# Reading a nanobody interface on holo-[acyl-carrier-protein] synthase

Holo-[acyl-carrier-protein] synthase activates acyl carrier protein by attaching its phosphopantetheine arm. The site considered here is mostly helical, with a mix of oily and charged side chains.

Target sequence: MKQYLGVDIIEISRIEKAIDRWGDAFLDRIFTPAEKEKYRNRPESLAARFAAKEAAVKALGCNEIIYRDIEIVADAGKRPEISLTGRAEVFARDLGIANLAVSLSHSRDYAVAVVSGFS

Starting nanobody: QVQLVESGGGLVQPGGSLRLSCAASGFTFSKYAMIWVRQAPGKGPEWIAYIYGTTTYFRDDSTKGRFTISRDNAKNTLYLQMTSLKPEDTALYYCARISGGPINVDYRGPGTQVTVSS

Predicted complex (target, then binder):
């Protein structure tokens, strides 16, 4: 059994500045339509999801993954889950990883995410 | 080595049109978002238009109705079609490549000068 881990931390203000400068050009590059619709006015939630996508890329070990292929799905009161499509799904399958687990947190200024998988 | 080379600038009268080209080499062009930026004398750089895949974005409406961004991935070329040019459009125009993460310019070309004057 092999364990795959990734962690990432980001300043929430970096996400705020990217939205201010680039608008939908930034949001559509990083987030799925569902994530954009749900969180566009919640920069702390966007920052945590950006960190989660970065952590997932680190756990999978591939720099060619498109961030929109990694979606963080969360219903109110439920743990967030990762949904993989496209190239991210292929890399996870090739590693023998059935699921990636994710945990998110933020403070006033920072967001952090941890991603784990087992093969 | 990544290389971006712009062409198509020049002197044009108000109301005229120009088509700028950006020839790309040294990377898989189709995988990258591309951007046009302009810099007028004495001012900071101003992004104009951004293309990722087939989706295009403009910074604001002042250029949206007059400028069109496009790409031809078979020719590794980015384009900016400019119409109804105004003296305020006088600037150095350059193309740039956006890195794979958040929007960051990692390579730019030397630019092509556009001068709108009678």
């Amino acid at each position: 059994m092999k364990q795959y881990l990734g962690v990432d931390i980001i300043e929430i203000s970096r996400i705020e500045k990217a939205i201010d400068r680039w608008g939908d050009a930034f949001l559509d590059r990083i987030f799925t339509p569902a994530e954009k619709e749900k969180y566009r006015n919640r920069p702390e939630s966007l920052a945590a999801r950006f960190a989660a996508k970065e952590a997932a890329v680190k756990a999978l070990g591939c720099n060619e993954i498109i961030y929109r292929d990694i979606e963080i799905v969360a219903d109110a009161g439920k743990r967030p889950e990762i949904s993989l499509t496209g190239r991210a799904e292929v890399f996870a399958r090739d590693l023998g990883i059935a699921n990636l687990a994710v945990s998110l947190s933020h403070s006033r200024d920072y967001a952090v995410a941890v991603v784990s998988g087992f093969s | 080595q990544v290389q971006l080379v712009e062409s198509g600038g020049g002197l044009v009268q108000p109301g005229g049109s120009l088509r700028l080209s950006c020839a790309a080499s040294g990377f898989t062009f189709s995988k990258y978002a591309m951007i046009w930026v302009r810099q007028a004398p004495g001012k900071g750089p101003e992004w104009i238009a951004y293309i990722y895949g087939t989706t295009t974005y403009f910074r604001d409406d002042s250029t949206k109705g007059r400028f069109t961004i496009s790409r031809d991935n078979a020719k590794n070329t980015l384009y900016l079609q400019m119409t109804s040019l105004k003296p305020e459009d006088t600037a150095l125009y350059y193309c740039a490549r956006i890195s794979g993460g958040p929007i960051n310019v990692d390579y730019r070309g030397p630019g092509t000068q556009v001068t709108v004057s009678s």

Every structure and binding verdict here comes from computation rather than experiment. Numbering runs sequentially along each chain, without an antibody scheme.

At the start, the nanobody's I35 and framework W47 rest against target W22. In CDR2, Y50, Y52 and Y57 cover target D24, A25, D28 and R29, while CDR3 reaches target W22, A25, F26, R29 and F50. Mutations are always in the nanobody, and each variant is built on and compared with the template, the best design so far.

## CDR2 and the CDR3 tip

The Y50F+Y57W+P102V variant looks, in prediction, neither better nor worse than the template, but it sits differently. The two tyrosines give up hydrogen bonds to target R29 and D28. Their replacements lie elsewhere, F50 against target I9 and V112, and W57 against target H106, S107, Y110 and V112. Position 102 moves from target F50 to E54 and K58. The template stays.

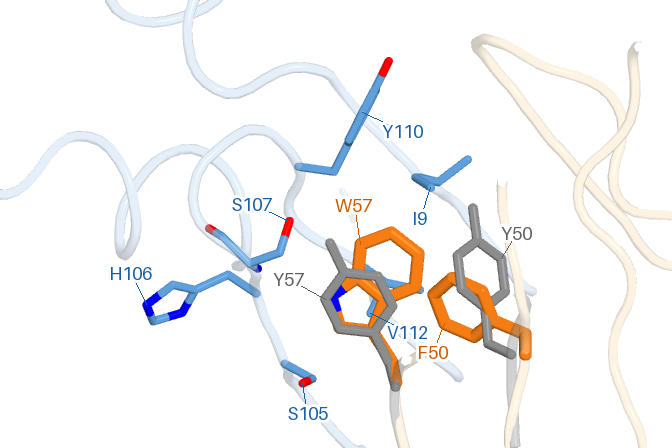
Y57W and Y50F near target I9, H106, Y110 and V112, with the old binder laid onto the new pose (old side chains gray, new ones orange, target residues blue). These views use one predicted model apiece and draw its polar contacts as dashes; the text follows the consensus of the predictions, so the two can differ.

Next comes G101P+I103M, which is predicted to help binding. P101 trades glycine's backbone hydrogen bond to target R29 for contact with target F50 and Y67, while M103 keeps isoleucine's partners, target W22, A25 and F26. R29 also loses its bonds to binder Y50 and G100 but gains one to the P102 backbone. Proline's ring suits aromatic neighbors, though either mutation could be responsible. This becomes the template.

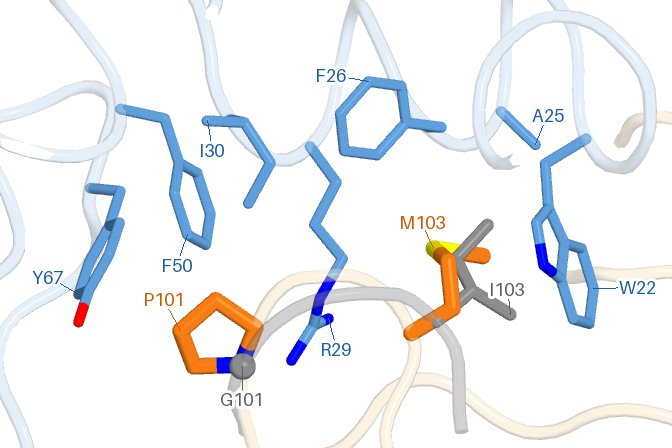
I103M and G101P beside target W22, F26, R29, F50 and Y67.

Against the target, P102E+M103W makes for a far worse predicted binder. In the template, P102 lies against target F26 and F50, and M103 against W22, A25 and F26, but the variant cannot be placed reliably. A charge among aromatic rings or an oversized side chain could each plausibly spoil the fit.

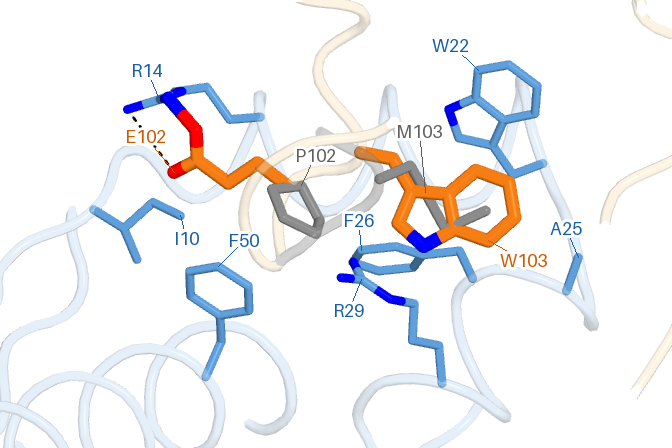
M103W and P102E with target W22, A25, F26 and F50.

## Around target R29

With A33Q+I98Y, predicted affinity falls far below the template's. Both original residues only graze target R29, and no dependable arrangement emerges for the variant. There may be little room for larger side chains here, but there are no new contacts to confirm that.

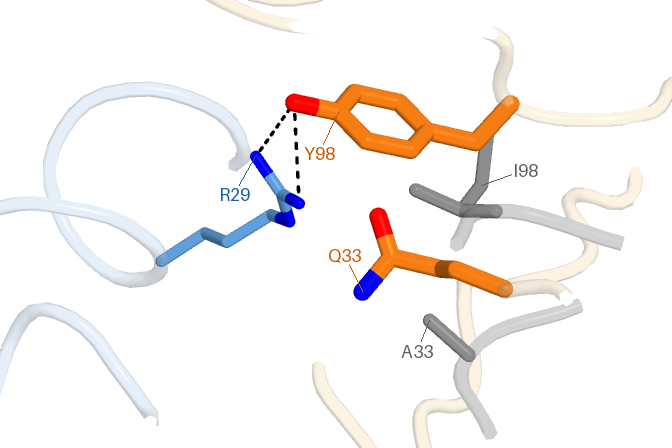
I98Y and A33Q near target R29.

The G100N+P102L variant is modelled as a better binder. N100, like the glycine, hardly meets target R29. L102 loses proline's backbone bond to R29 but keeps target F26 and F50 and adds I10, suggesting that leucine covers more of this oily patch. Elsewhere, binder Y50 regains its bond to R29, and I98 settles against target W22. Both mutations carry forward.

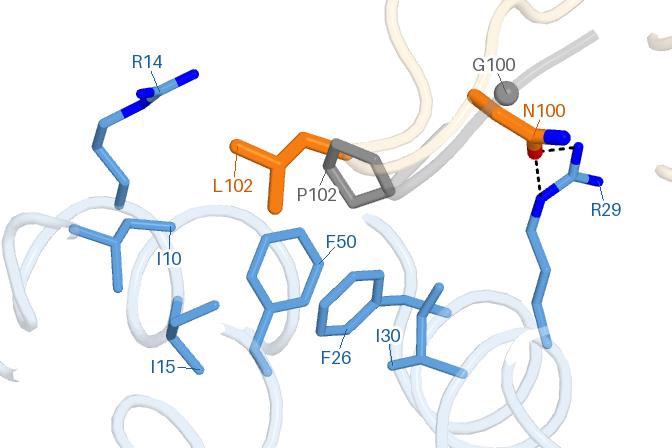
P102L and G100N with target I10, F26, R29 and F50.

Next comes N100W+P101W, which is predicted to hurt binding badly. W100 and neighboring S99 gain backbone hydrogen bonds to target R29. W101 keeps target Y67 but exchanges F50 for E54. Losing proline's fit or its restraint on the loop may be the cost, and the added hydrogen bonds do not rescue the variant.

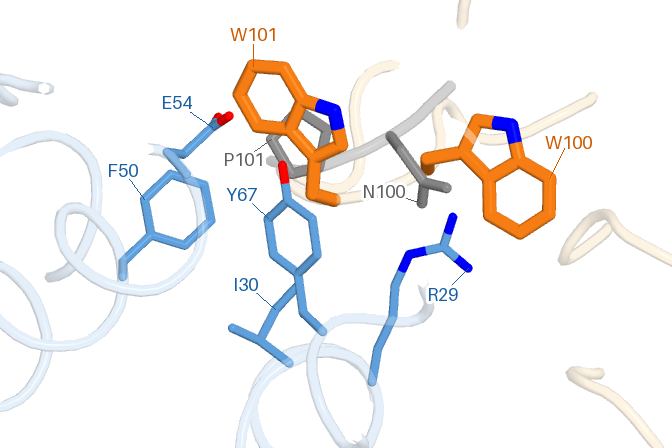
P101W and N100W near target R29, F50, E54 and Y67.

A33P+I98V+N100G makes for a better binder by computation. P33 stays at the fringe of target R29, and V98 draws back from target W22. G100 forms a backbone bond to R29 as binder Y50 loses its own bond there. Meanwhile, M103 adds a backbone bond to W22 and contact with R29, and binder V105 reaches W22. The loop seems to seat better as a whole, and all three mutations enter the template.

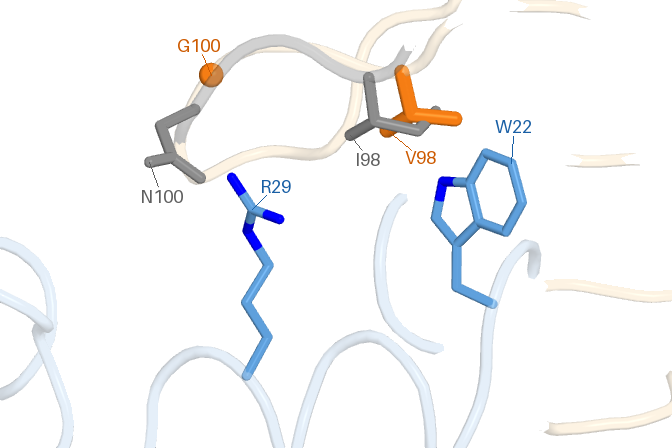
I98V and N100G beside target W22 and R29.

For V98M+G100D+L102Y, expected affinity drops sharply. M98 sits more fully against target W22 than valine does, and Y102 adds target R14 while losing F26. D100 lacks glycine's backbone bond to target R29 and forms no salt bridge in return. W22 also loses its bond to M103 and its contact with V105. Placing an acid near an arginine does not ensure that they pair.

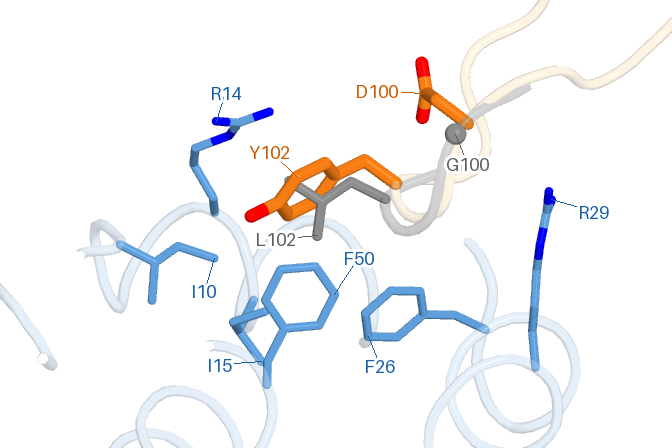
L102Y and G100D with target I10, R14, F26, R29 and F50.

The P33H+G100H variant looks like a far worse binder in prediction. H33 leans on target R29 and hydrogen-bonds to it, as proline did not, and binder Y50 bonds to it again. However, H100 loses the backbone bond to R29, M103 loses its R29 contact and its bond to target W22, and V105 leaves W22. The gain in CDR1 appears to be outweighed by losses along CDR3.

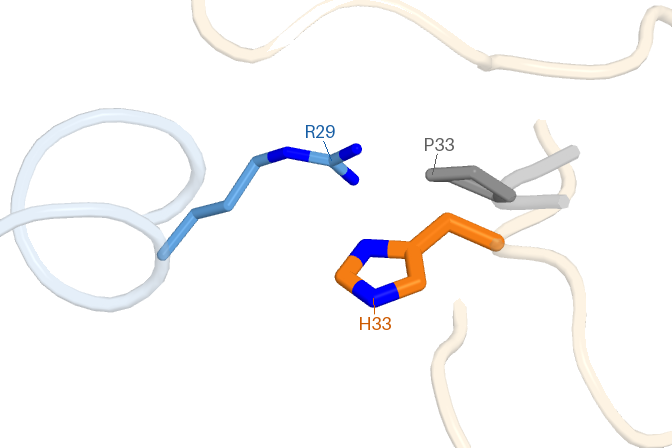
P33H next to target R29.

## The CDR2 tyrosines and the target's hydrophobic patch

Next comes Y52F+Y57R+L102K, which greatly weakens computed binding. Binder Y52 only brushes target R29, but Y57 lies along target D24, A25 and D28 and bonds to D28, while L102 covers target I10, F26 and F50. The variant has no trustworthy placement. Lysine on an oily surface is one suspect, and the missing Y57 ring is another.

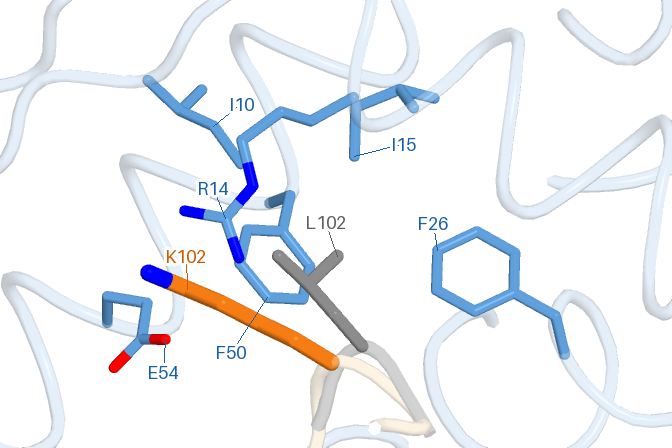
L102K with target I10, R14, F26 and F50.

Against the target, Y50E+V98Y+M103F makes for a much poorer predicted binder. It replaces Y50 against target A25, V98 at the edge of target W22, and M103 among target W22, A25, F26 and R29. Again the binding geometry is uncertain. Both variants with Y98 behave this way, which hints at crowding, though neither tests it alone.

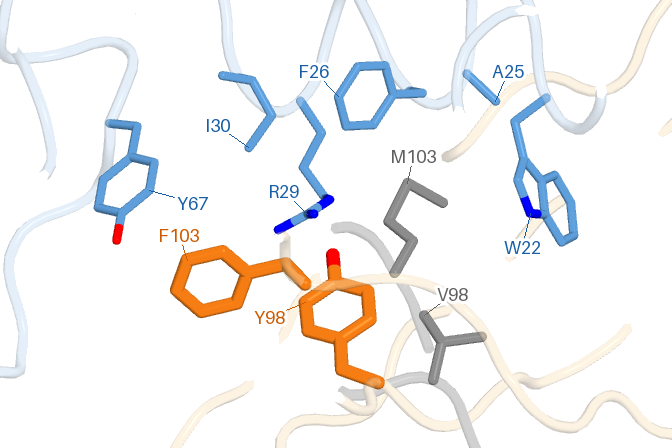
M103F and V98Y near target W22, A25, F26 and R29.

With G100R+L102W+V105M, modelled affinity is greatly diminished. W102 keeps leucine's partners and adds target R14, I15 and A18, and M105 stays on target W22. R100 abandons the backbone bond to target R29, reaching target E64 and the backbone of N63 and I65. Binder P33 and S99 pick up R29, but M103 loses both that contact and its bond to W22. A rearranged loop may outweigh tryptophan's broader reach.

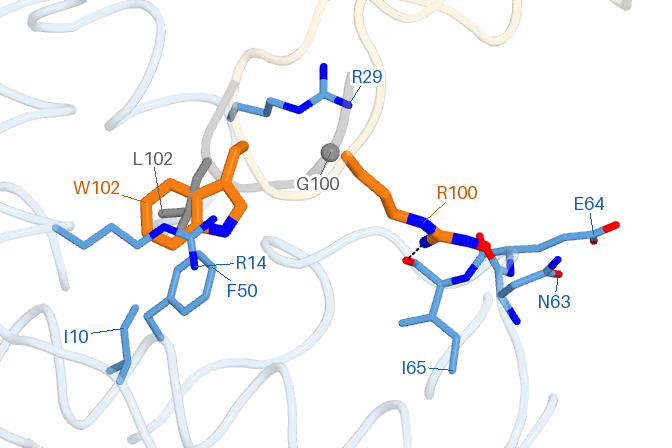
L102W and G100R with target I10, R14, R29, F50 and E64.

The Y52L+Y57N+M103G variant is predicted to bind far worse. L52 gains contact with target R29, and binder Y50 and P101 form hydrogen bonds to it. N57 keeps target A25 and the bond to D28 but no longer lies along D24 and D28. G103 retains only its backbone bond to target W22. With hydrogen bonds preserved, lost side-chain surface is the likelier explanation.

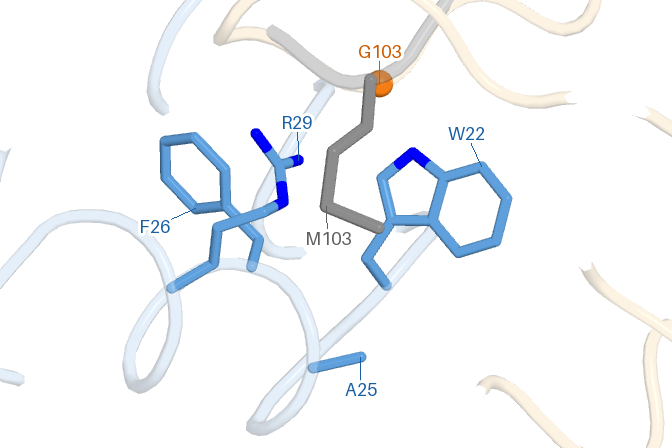
M103G beside target W22, A25, F26 and R29.

Next comes T55P+V98I+L102W, which improves predicted binding. W102 again extends beyond target I10, F26 and F50 to R14, I15 and A18, this time with G100 still bonded to target R29. I98 restores fuller contact with target W22, which loses its M103 bond and V105 contact. Position 55 has no lasting contact before or after. The broad indole ring plausibly helps, but its share cannot be separated. This is the new template.

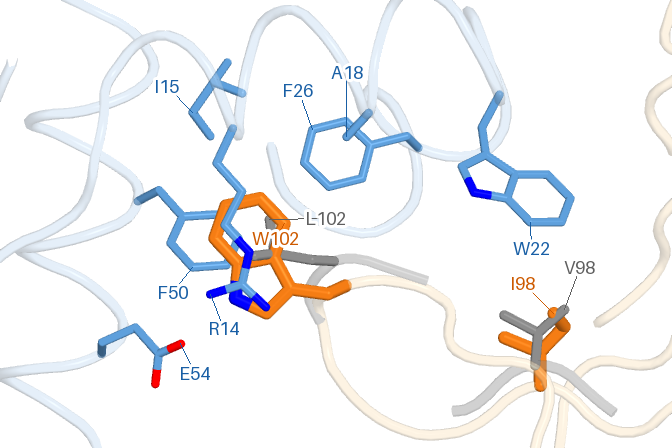
L102W and V98I with target R14, I15, A18, W22, F26 and F50.

## The loops facing target F50, E64 and Y67

G100Y+P101F+W102E makes for a far worse binder by computation, and the nanobody shifts. Y100 keeps the backbone bond to target R29, but F101 holds only target Y67, and E102 swaps tryptophan's wide footprint for a salt bridge with target R14. M103 slips off target W22, A25 and R29. New R29 contacts from binder P33, Y50 and Y52 apparently cannot repay the lost hydrophobic fit.

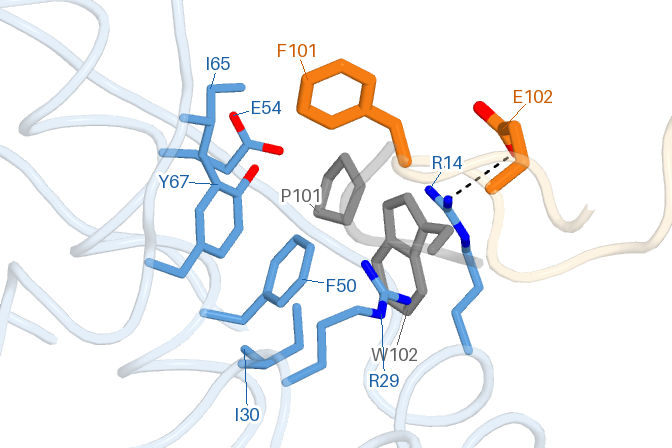
W102E and P101F near target R14, R29, F50 and Y67.

For K31S+I98V+P101L, expected affinity is lower than the template's. S31 loses lysine's salt bridge to target E64, and V98 lets go of target W22. L101 keeps target F50 and Y67 and adds I30. Since V98 also appears in an improved variant, the lost charge pair or a looser loop may matter more. The template stays.

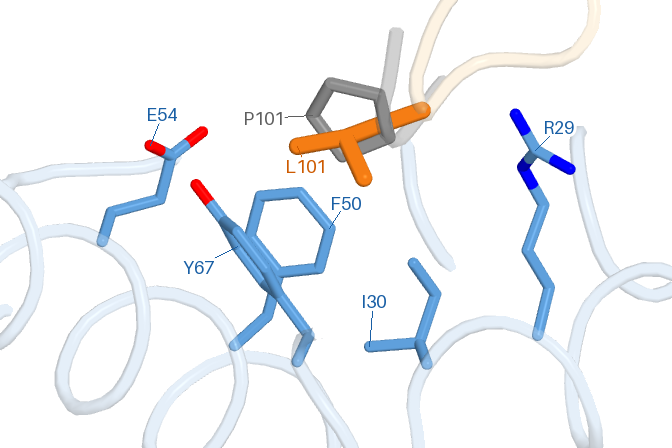
P101L with target I30, F50 and Y67.

## The whole interface

The best design is the template produced by T55P+V98I+L102W. It differs from the start by A33P+T55P+G101P+P102W+I103M and is predicted to bind far better, with a confidently modelled interface.

Final nanobody: QVQLVESGGGLVQPGGSLRLSCAASGFTFSKYPMIWVRQAPGKGPEWIAYIYGTPTYFRDDSTKGRFTISRDNAKNTLYLQMTSLKPEDTALYYCARISGPWMNVDYRGPGTQVTVSS

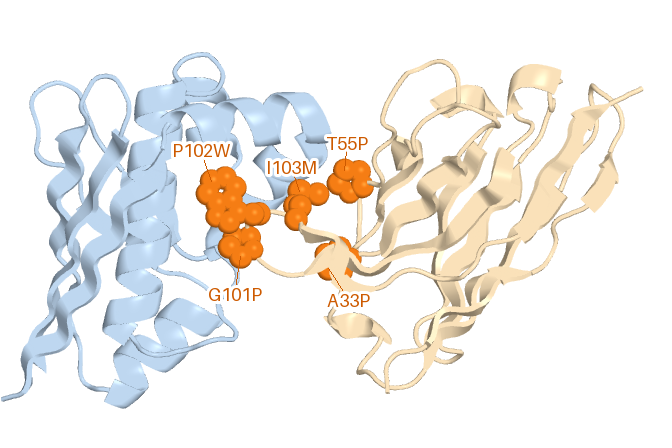
The final complex, with the target pale blue, the binder pale orange and side chains that differ from the start as orange spheres.

Because every variant combines mutations, the preferences of single positions are inferences. The predictions favor a hydrophobic CDR3 tip: compact P101 against target F50 and Y67, leucine or the broader tryptophan at 102 over target I10, F26 and F50, and flexible M103 across target W22, A25, F26 and R29. Beside them, glycine at 100 offers its backbone to R29, though asparagine is also tolerated.

Around that core, the favored design holds target W22 with I35, W47 and an aliphatic residue at 98. It keeps tyrosines at 50 and 57 over target A25, with Y57 bonded to target D28, and pairs K31 with target E64.

The predictions disfavor variants with a charge at 102, bulky or charged residues at 100, aromatics at 98, 101 or 103, or no side chain at 103. Extra hydrogen bonds to target R29 are a poor trade when they come at the expense of the hydrophobic fit.